# Shaping a nanobody against a TfoX N-terminal domain

This site posed a mixed chemical problem. A helix displayed a tyrosine and a methionine, inviting nonpolar cover, while neighbouring loops exposed prolines, arginines and backbone groups that needed hydrogen-bond partners. The target was a TfoX N-terminal domain-containing protein from the Terrabacteria group, and the binder was a nanobody.

Target sequence: MDKMKFNQSHKDVLDRLLLQDARVRPGAMFGYPAYYVGRKLAMCLYEGGIGLKVPEAVAMQLLYADPNAVPFQPLGKRRMREWVQINLQNSDEYGRYVSVFEQPSSTWTACRGADAR

Starting nanobody: QVQLQESGGGLVQAGGSLRLSCAASGNISSSDPMGWYRQAPGKERELVAGILSERYIYYADSVKGRFTISRDNAKNTVYLQMNSLKPEDTAVYYCAVKKIDYSSGGRVKFYWGQGTQVTVSS

This is the structural model for those sequences.
């Protein structure tokens, strides 16, 4: 078995960290567990890590600066502009990325012009 | 095994230009992100520019409009064209590539070059 679909122990940690916030709702993205802020998808479980939906500028910065970041390519799609994948080996490190839910989205709003297409 | 070799550093006057090259050998794919980073004395290493493809390029705010990153996948080489250089650009410049190790459950591995010194005199 070459890849897992998602890591259940990571999901258990994220459920405990995220679902205490009334704004965060659990859901799914193409069959992967996911988390929504309001009606907008913010994060999913994917393989040995997570996918983060963030403004394009943030995604690119994370892709090249964060040692755990790689391109997010679910279902064979390439170059997801507002996404980055974070592959963590240690679930204790998820707290580092929870702030993506606590940002007011001002940066997201500034970058959403590309999504109008 | 991946090996990276930077070249093109040196001493240049403010306002001048340099072109850095990073030749990669080993198992490198066009899907492996590459970038340029720099470290000045007494400072942390910082991202300068990153590239996956021509449509997926990032520049730090401090270098936007002055530096251009490019990639030649046929030669496994990434370049950094540095124009309008300032004394603040003085640093050791490092090339790096990221690879996913699927045999280790998707662990990300960063490979670094040895660095090349860029010194911008006033």

Every structure and verdict here came from prediction, with no affinity measured. Numbering runs sequentially along each chain, without an antibody scheme.

At the start, the binder's Pro33, Tyr37, Leu47 and Tyr58 surrounded target Tyr64, which also hydrogen-bonded to the backbone of CDR2, the second binding loop. In CDR3, binder Lys98 hydrogen-bonded to the target backbone at Leu63, Asp66 and Ala69. Each mutant was made from, and judged against, the best nanobody so far, the incumbent, and swaps were carried forward only where stated.

Mutant 1. Swapping isoleucine 51 to phenylalanine in CDR2 and valine 108 to leucine in CDR3 was predicted to be severely damaging. Ile51 had grazed target Tyr64, while Val108 had rested against target Pro67, Asn68 and Val70. No reliable pose emerged, perhaps because one or both larger side chains lacked room.

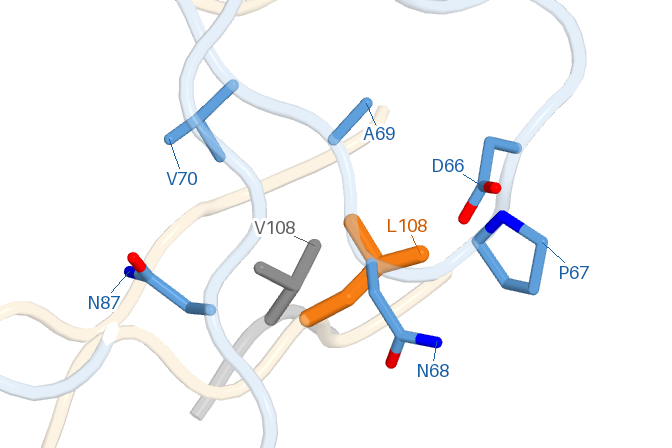
Valine 108 (gray) to leucine (orange), overlaid on the earlier pose beside target Pro67, Asn68 and Val70 (blue). Each close-up shows one of several predicted models, with close polar atoms joined by dashes; the description keeps to bonds found in a majority of the models.

Mutant 2. Phenylalanine 110 to tyrosine, in CDR3, was predicted to be tolerated. Either ring lay against target Pro67, so the added hydroxyl apparently offered little, and Phe110 stayed.

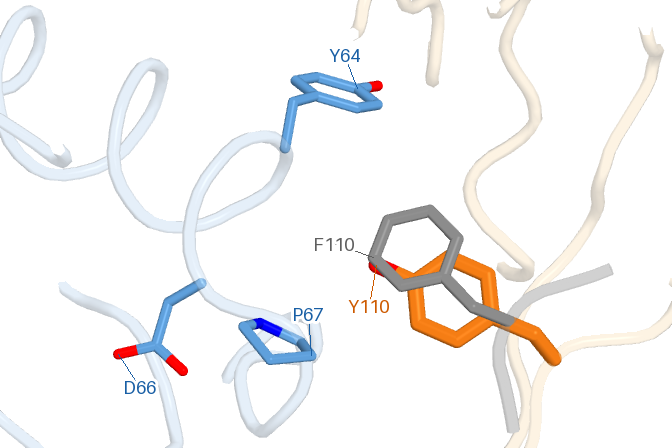
Phenylalanine 110 to tyrosine, with target Tyr64, Asp66 and Pro67.

Mutant 3. Glycine 105 to proline, in CDR3, left the design level with the incumbent. Glycine had brushed target Gly48, and proline brushed target Glu47 and Asn87 instead. Nearby, binder Tyr102 traded target Lys3 for Pro71, suggesting that the stiffer loop mostly redistributed its contacts.

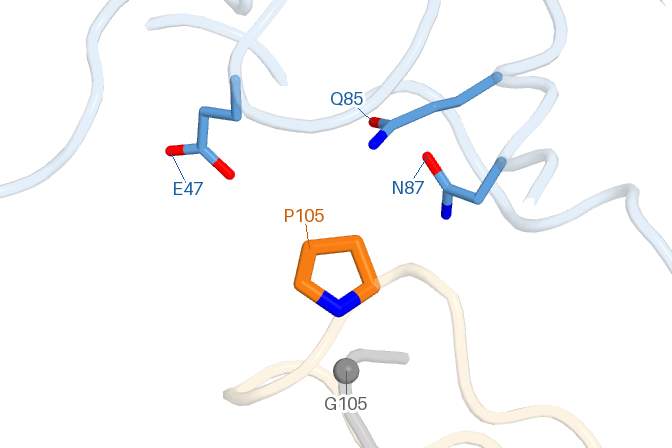
Glycine 105 to proline near target Glu47 and Asn87, with the old binder overlaid on the new pose.

Mutant 4. Serine 31 to valine, in CDR1, made no appreciable difference in silico. Serine had only skimmed target Pro71, and valine found no lasting partner for its nonpolar surface.

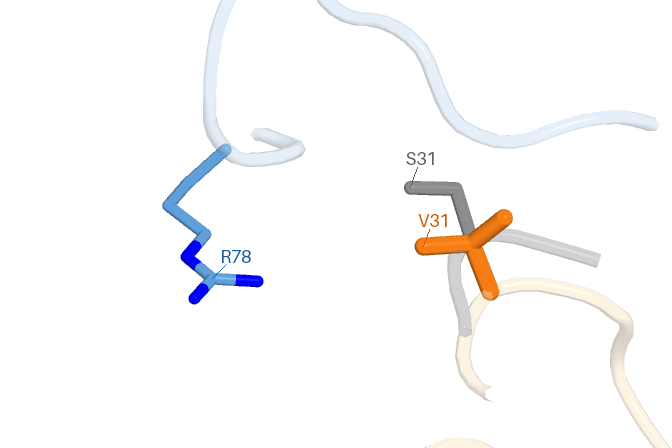
Serine 31 to valine, with target Arg78.

Mutant 5. With isoleucine 51 to tryptophan, tyrosine 56 to valine and lysine 98 to methionine, the modelled interface deteriorated sharply. No credible pose remained. In CDR2, Ile51 had bordered target Tyr64, and Tyr56 had covered target Met60. Methionine lacks the ammonium group with which lysine could bond to the target backbone, a plausible cost, although the three swaps could not be separated.

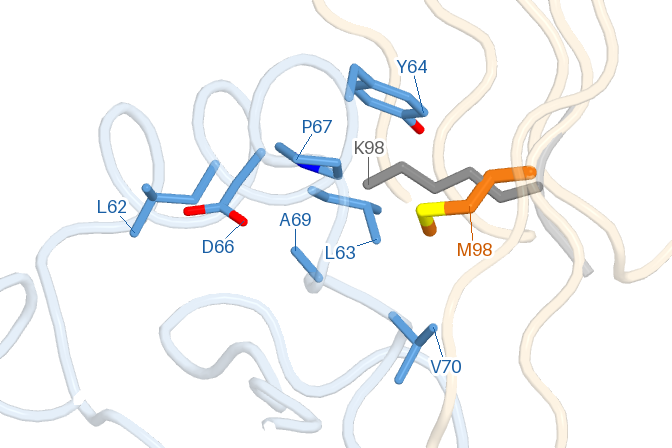
Lysine 98 to methionine, overlaid on the earlier pose beside target Leu63, Asp66 and Ala69.

Mutant 6. Valine 108 to tyrosine underperformed in silico. The ring kept target Val70 but lost Pro67 and Asn68, and binder Ile100 lost its own hold on that valine. Binder Phe110 gained contacts, yet the bulky tyrosine seemed to unsettle CDR3.

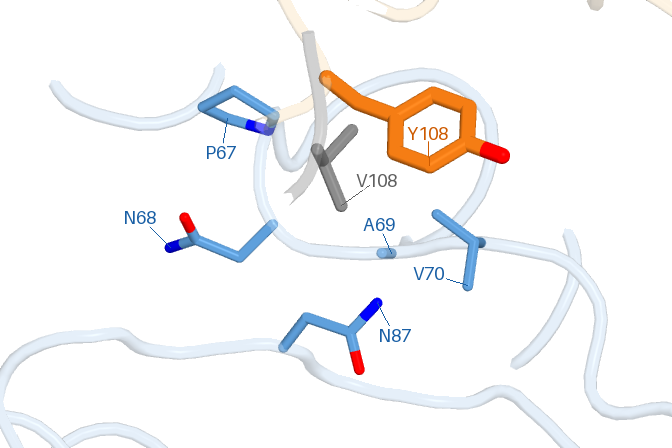
Valine 108 to tyrosine, with target Pro67, Asn68 and Val70.

Mutant 7. Three CDR2 swaps, glycine 50 to alanine, arginine 55 to glycine and tyrosine 56 to glycine, were predicted to be damaging. Positions 50 and 55 lost their faint contacts, and Gly56 scarcely reached target Met60. The binder shifted, and its Pro33 and Tyr37 let go of target Tyr64. Lost packing and a more flexible loop may both have contributed.

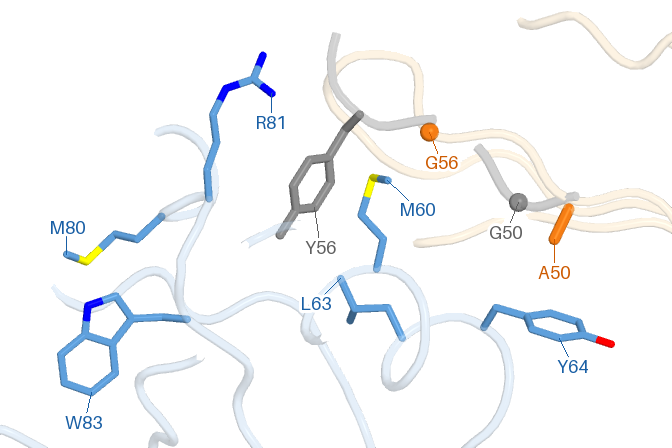
Tyrosine 56 to glycine and glycine 50 to alanine, with target Met60 and Tyr64.

Mutant 8. Proline 33 to valine, glycine 50 to arginine and isoleucine 51 to arginine together underperformed badly in silico. Pro33, in CDR1, had nestled against target Leu63, Tyr64 and Pro71, while the other two had bordered that tyrosine. The mutant could not be placed confidently, and two long, charged side chains may have crowded this largely nonpolar patch.

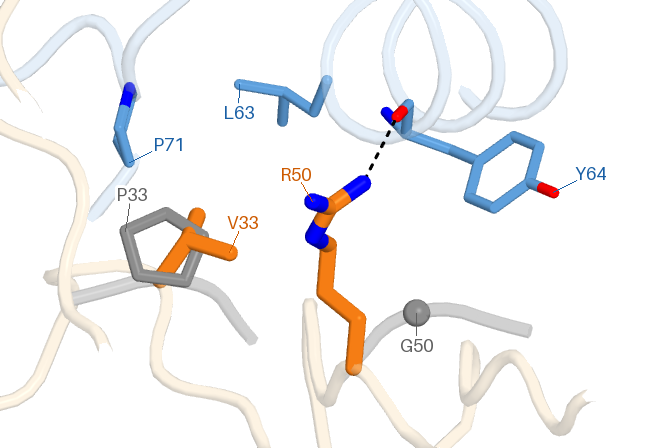
Proline 33 to valine and glycine 50 to arginine, with target Leu63, Tyr64 and Pro71.

Mutant 9. Tyrosine 58 to aspartate, in CDR2, was predicted to be tolerated. Aspartate lost target Gln61 but still met Met60 and Tyr64, while other CDR2 residues picked up target Arg79 and Arg81. The ring therefore appeared dispensable, though removing it brought no advantage.

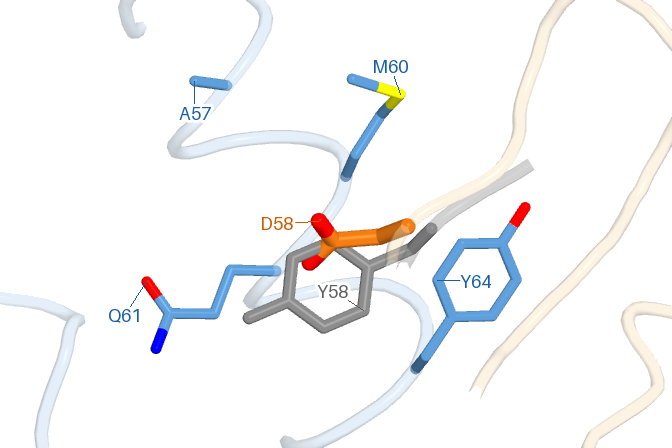
Tyrosine 58 to aspartate, with target Met60, Gln61 and Tyr64.

Mutant 10. On swapping tyrosine 56 to isoleucine, the modelled interface deteriorated. Isoleucine preserved the packing against target Met60 and the backbone hydrogen bond to target Tyr64, and even reached target Arg79. The contacts did not explain the decline.

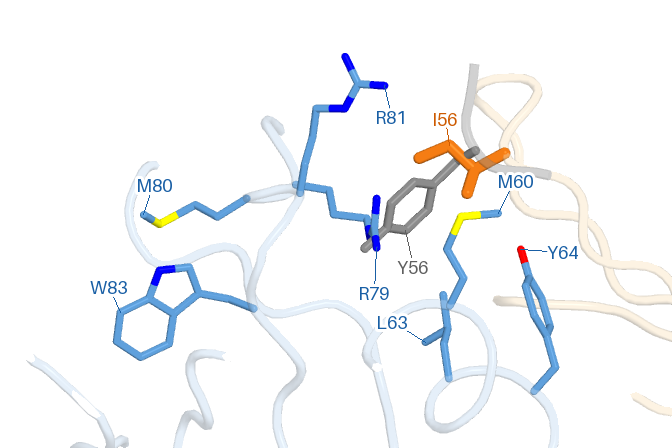
Tyrosine 56 to isoleucine, with target Met60, Tyr64 and Arg79.

Mutant 11. Combining proline 33 to alanine, leucine 52 to isoleucine and tyrosine 102 to leucine was predicted to be highly damaging. Pro33 and Leu52 had shared target Tyr64 and Pro71, while Tyr102, in CDR3, had leaned on target Lys3. No dependable pose survived. All three replacements were nonpolar, which suggested that shape mattered as well as greasiness.

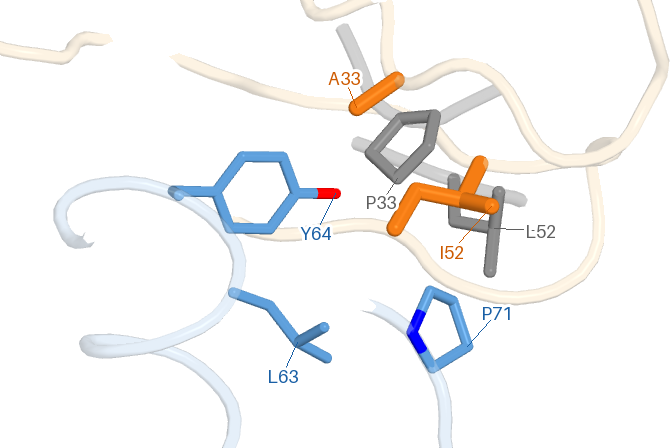
Leucine 52 to isoleucine and proline 33 to alanine, with target Leu63, Tyr64 and Pro71.

Mutant 12. Proline 33 to glutamate, isoleucine 100 to leucine and phenylalanine 110 to methionine fell far behind the incumbent in silico. The pose became uncertain. Glutamate would have brought charge to the patch around target Leu63 and Tyr64, while the CDR3 swaps reshaped side chains that had covered target Val70 and Pro67. Any of them could have contributed.

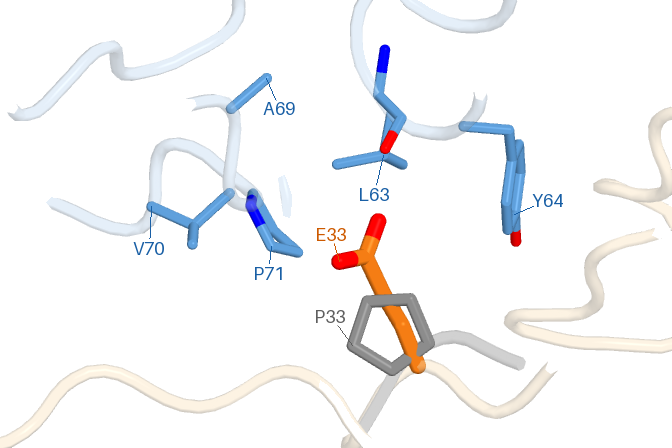
Proline 33 to glutamate, with target Leu63, Tyr64 and Pro71.

Mutant 13. Isoleucine 100 to tyrosine was predicted to be damaging. Tyrosine retained target Val70 and added hydrogen bonds to target Glu47 and Asn87, so the contacts alone gave no reason. Possibly those bonds did not repay the cost of stripping water from polar groups.

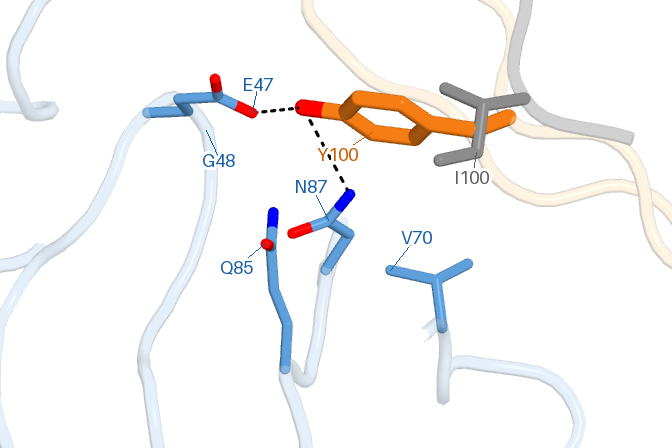
Isoleucine 100 to tyrosine, with target Glu47, Val70 and Asn87.

Mutant 14. Serine 103 to tyrosine, in CDR3, outperformed the incumbent in silico and was carried forward. Neither residue touched the target consistently. Binder Leu52 gained target Arg79, while binder Pro33, Tyr37 and Tyr102 each lost some packing. The benefit was presumably indirect, and these changes did not account for it.

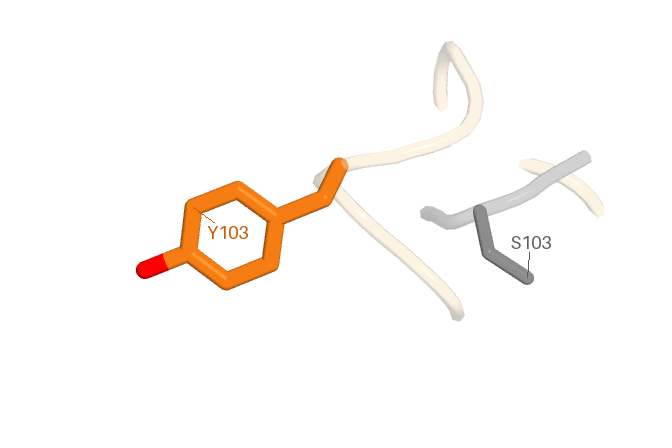
Serine 103 to tyrosine, with the old binder overlaid on the new pose and no target residue close enough to draw.

Mutant 15. Aspartate 32 to tryptophan, arginine 55 to glycine and glycine 106 to arginine were together predicted to be tolerated. Position 32, in CDR1, still had no steady partner. Gly55 removed a positive charge near target Arg81 and made a backbone hydrogen bond to it. In CDR3, Arg106 formed a salt bridge with target Glu47 and touched Val70, but lost glycine's backbone bond to target Asn87. Gains and losses may have cancelled.

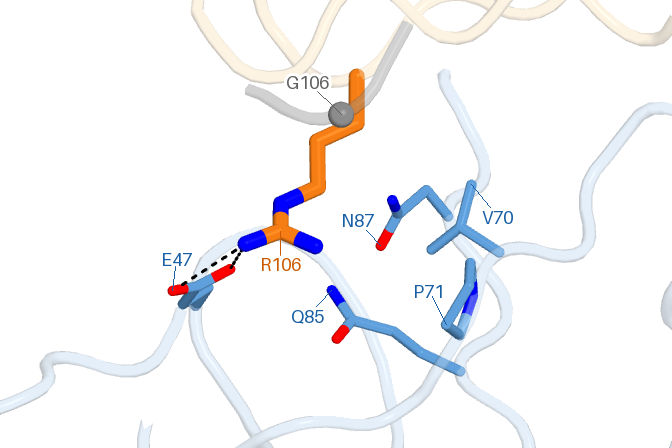
Glycine 106 to arginine, with target Glu47, Val70 and Asn87.

Mutant 16. With proline 33 to arginine alone, the modelled interface deteriorated drastically. Proline had sat against target Leu63 and Tyr64, whereas arginine yielded no trustworthy pose. This isolated position 33 as sensitive and suggested a need for proline's compact, rigid ring, consistent with every earlier mutant that replaced it.

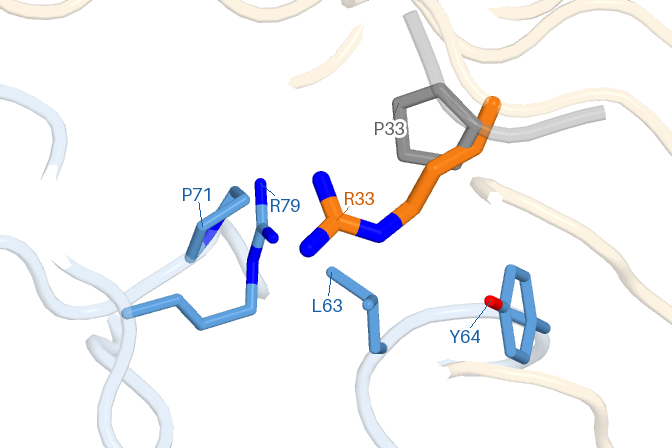
Proline 33 to arginine, overlaid on the earlier pose beside target Leu63, Tyr64 and Arg79.

Mutant 17. Serine 53 to aspartate, tyrosine 56 to methionine and valine 108 to alanine were predicted to be advantageous, giving a new incumbent. In CDR2, Asp53 formed a salt bridge with target Arg79, where serine had lacked a partner. Flexible Met56 kept tyrosine's contacts with target Met60, Tyr64, Arg79 and Arg81, and added Met80. Val108 had by now only grazed the target, but Ala108 settled against target Pro67 with a backbone-to-backbone hydrogen bond, perhaps because a smaller side chain allowed a closer approach. The credit belonged to the combination.

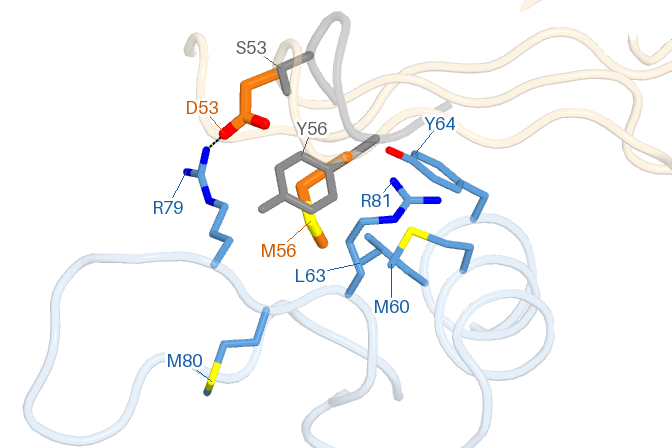
Tyrosine 56 to methionine and serine 53 to aspartate, with target Met60, Arg79 and Met80.

Mutant 18. Lysine 98 to glutamate, arginine 107 to threonine and alanine 108 to valine, all in CDR3, underperformed by a wide margin in silico. No convincing pose was found. Arg107 had lain against target Gln89, and Ala108 against target Pro67. Glutamate could not donate lysine's hydrogen bonds to backbone carbonyls, a likely problem, though it was not tested alone.

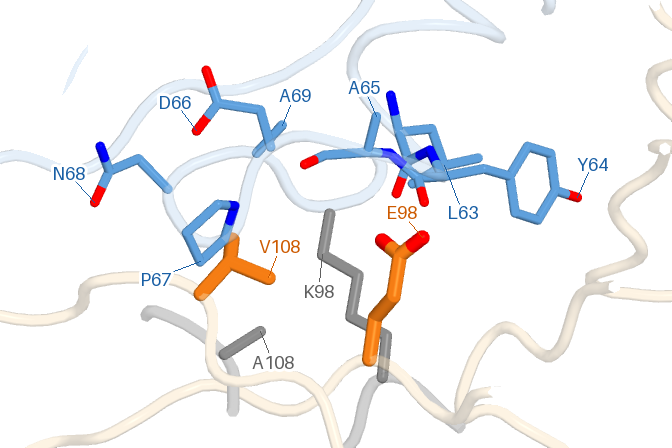
Lysine 98 to glutamate and alanine 108 to valine, overlaid on the earlier pose beside target Leu63, Asp66, Pro67 and Ala69.

Mutant 19. With isoleucine 57 to tryptophan and glycine 106 to arginine, the modelled interface improved, and both swaps were kept. Trp57, in CDR2, preserved a backbone hydrogen bond to target Arg81 and added packing against it, as suits an aromatic ring beside a cation. Arg106 gave up the backbone bond to target Asn87 and merely brushed Gln89. Tryptophan seemed the likelier contributor, but no mutant isolated it.

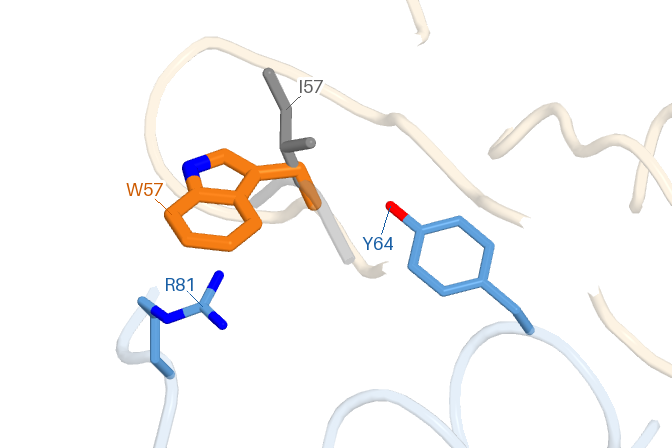
Isoleucine 57 to tryptophan, with target Tyr64 and Arg81.

That last mutant was the best overall and far outperformed the starting nanobody in silico. It carried Asp53, Met56, Trp57, Tyr103, Arg106 and Ala108, and in its confidently predicted complex Tyr103 now reached target Met1.

Final nanobody: QVQLQESGGGLVQAGGSLRLSCAASGNISSSDPMGWYRQAPGKERELVAGILDERMWYYADSVKGRFTISRDNAKNTVYLQMNSLKPEDTAVYYCAVKKIDYYSGRRAKFYWGQGTQVTVSS

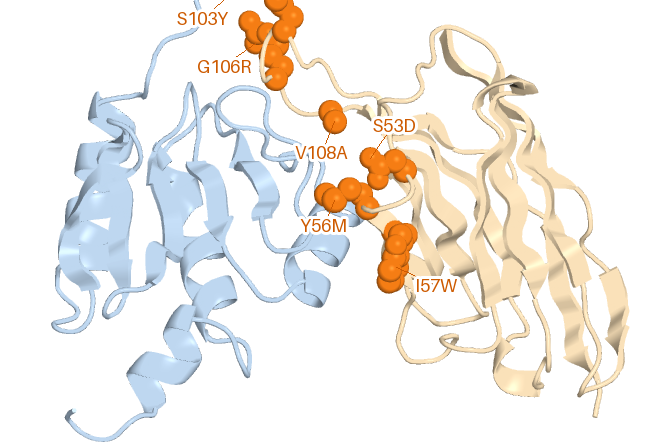
The whole final complex, with the target pale blue, the binder pale orange and the side chains that differ from the start as orange spheres.

What, then, did this target want? The predictions favored a close enclosure of target Tyr64 by binder Pro33, Tyr37, Leu47 and the CDR2 backbone, with Lys98 donating hydrogen bonds to the neighbouring target backbone. Along target Arg79 to Arg81, they favored a binder with an acid at 53, a flexible nonpolar chain at 56 and an aromatic ring at 57. In CDR3, they favored isoleucine at 100 over target Val70, and a small residue at 108 beside target Pro67, where either ring tried at 110 also served. The preferences at 53, 56, 57 and 108 rested largely on combined swaps.

The predictions argued against arginine at binder position 33, isoleucine at 56 and tyrosine at 100 or 108. Less directly, they warned against enlarging residues 50 and 51 or replacing Lys98.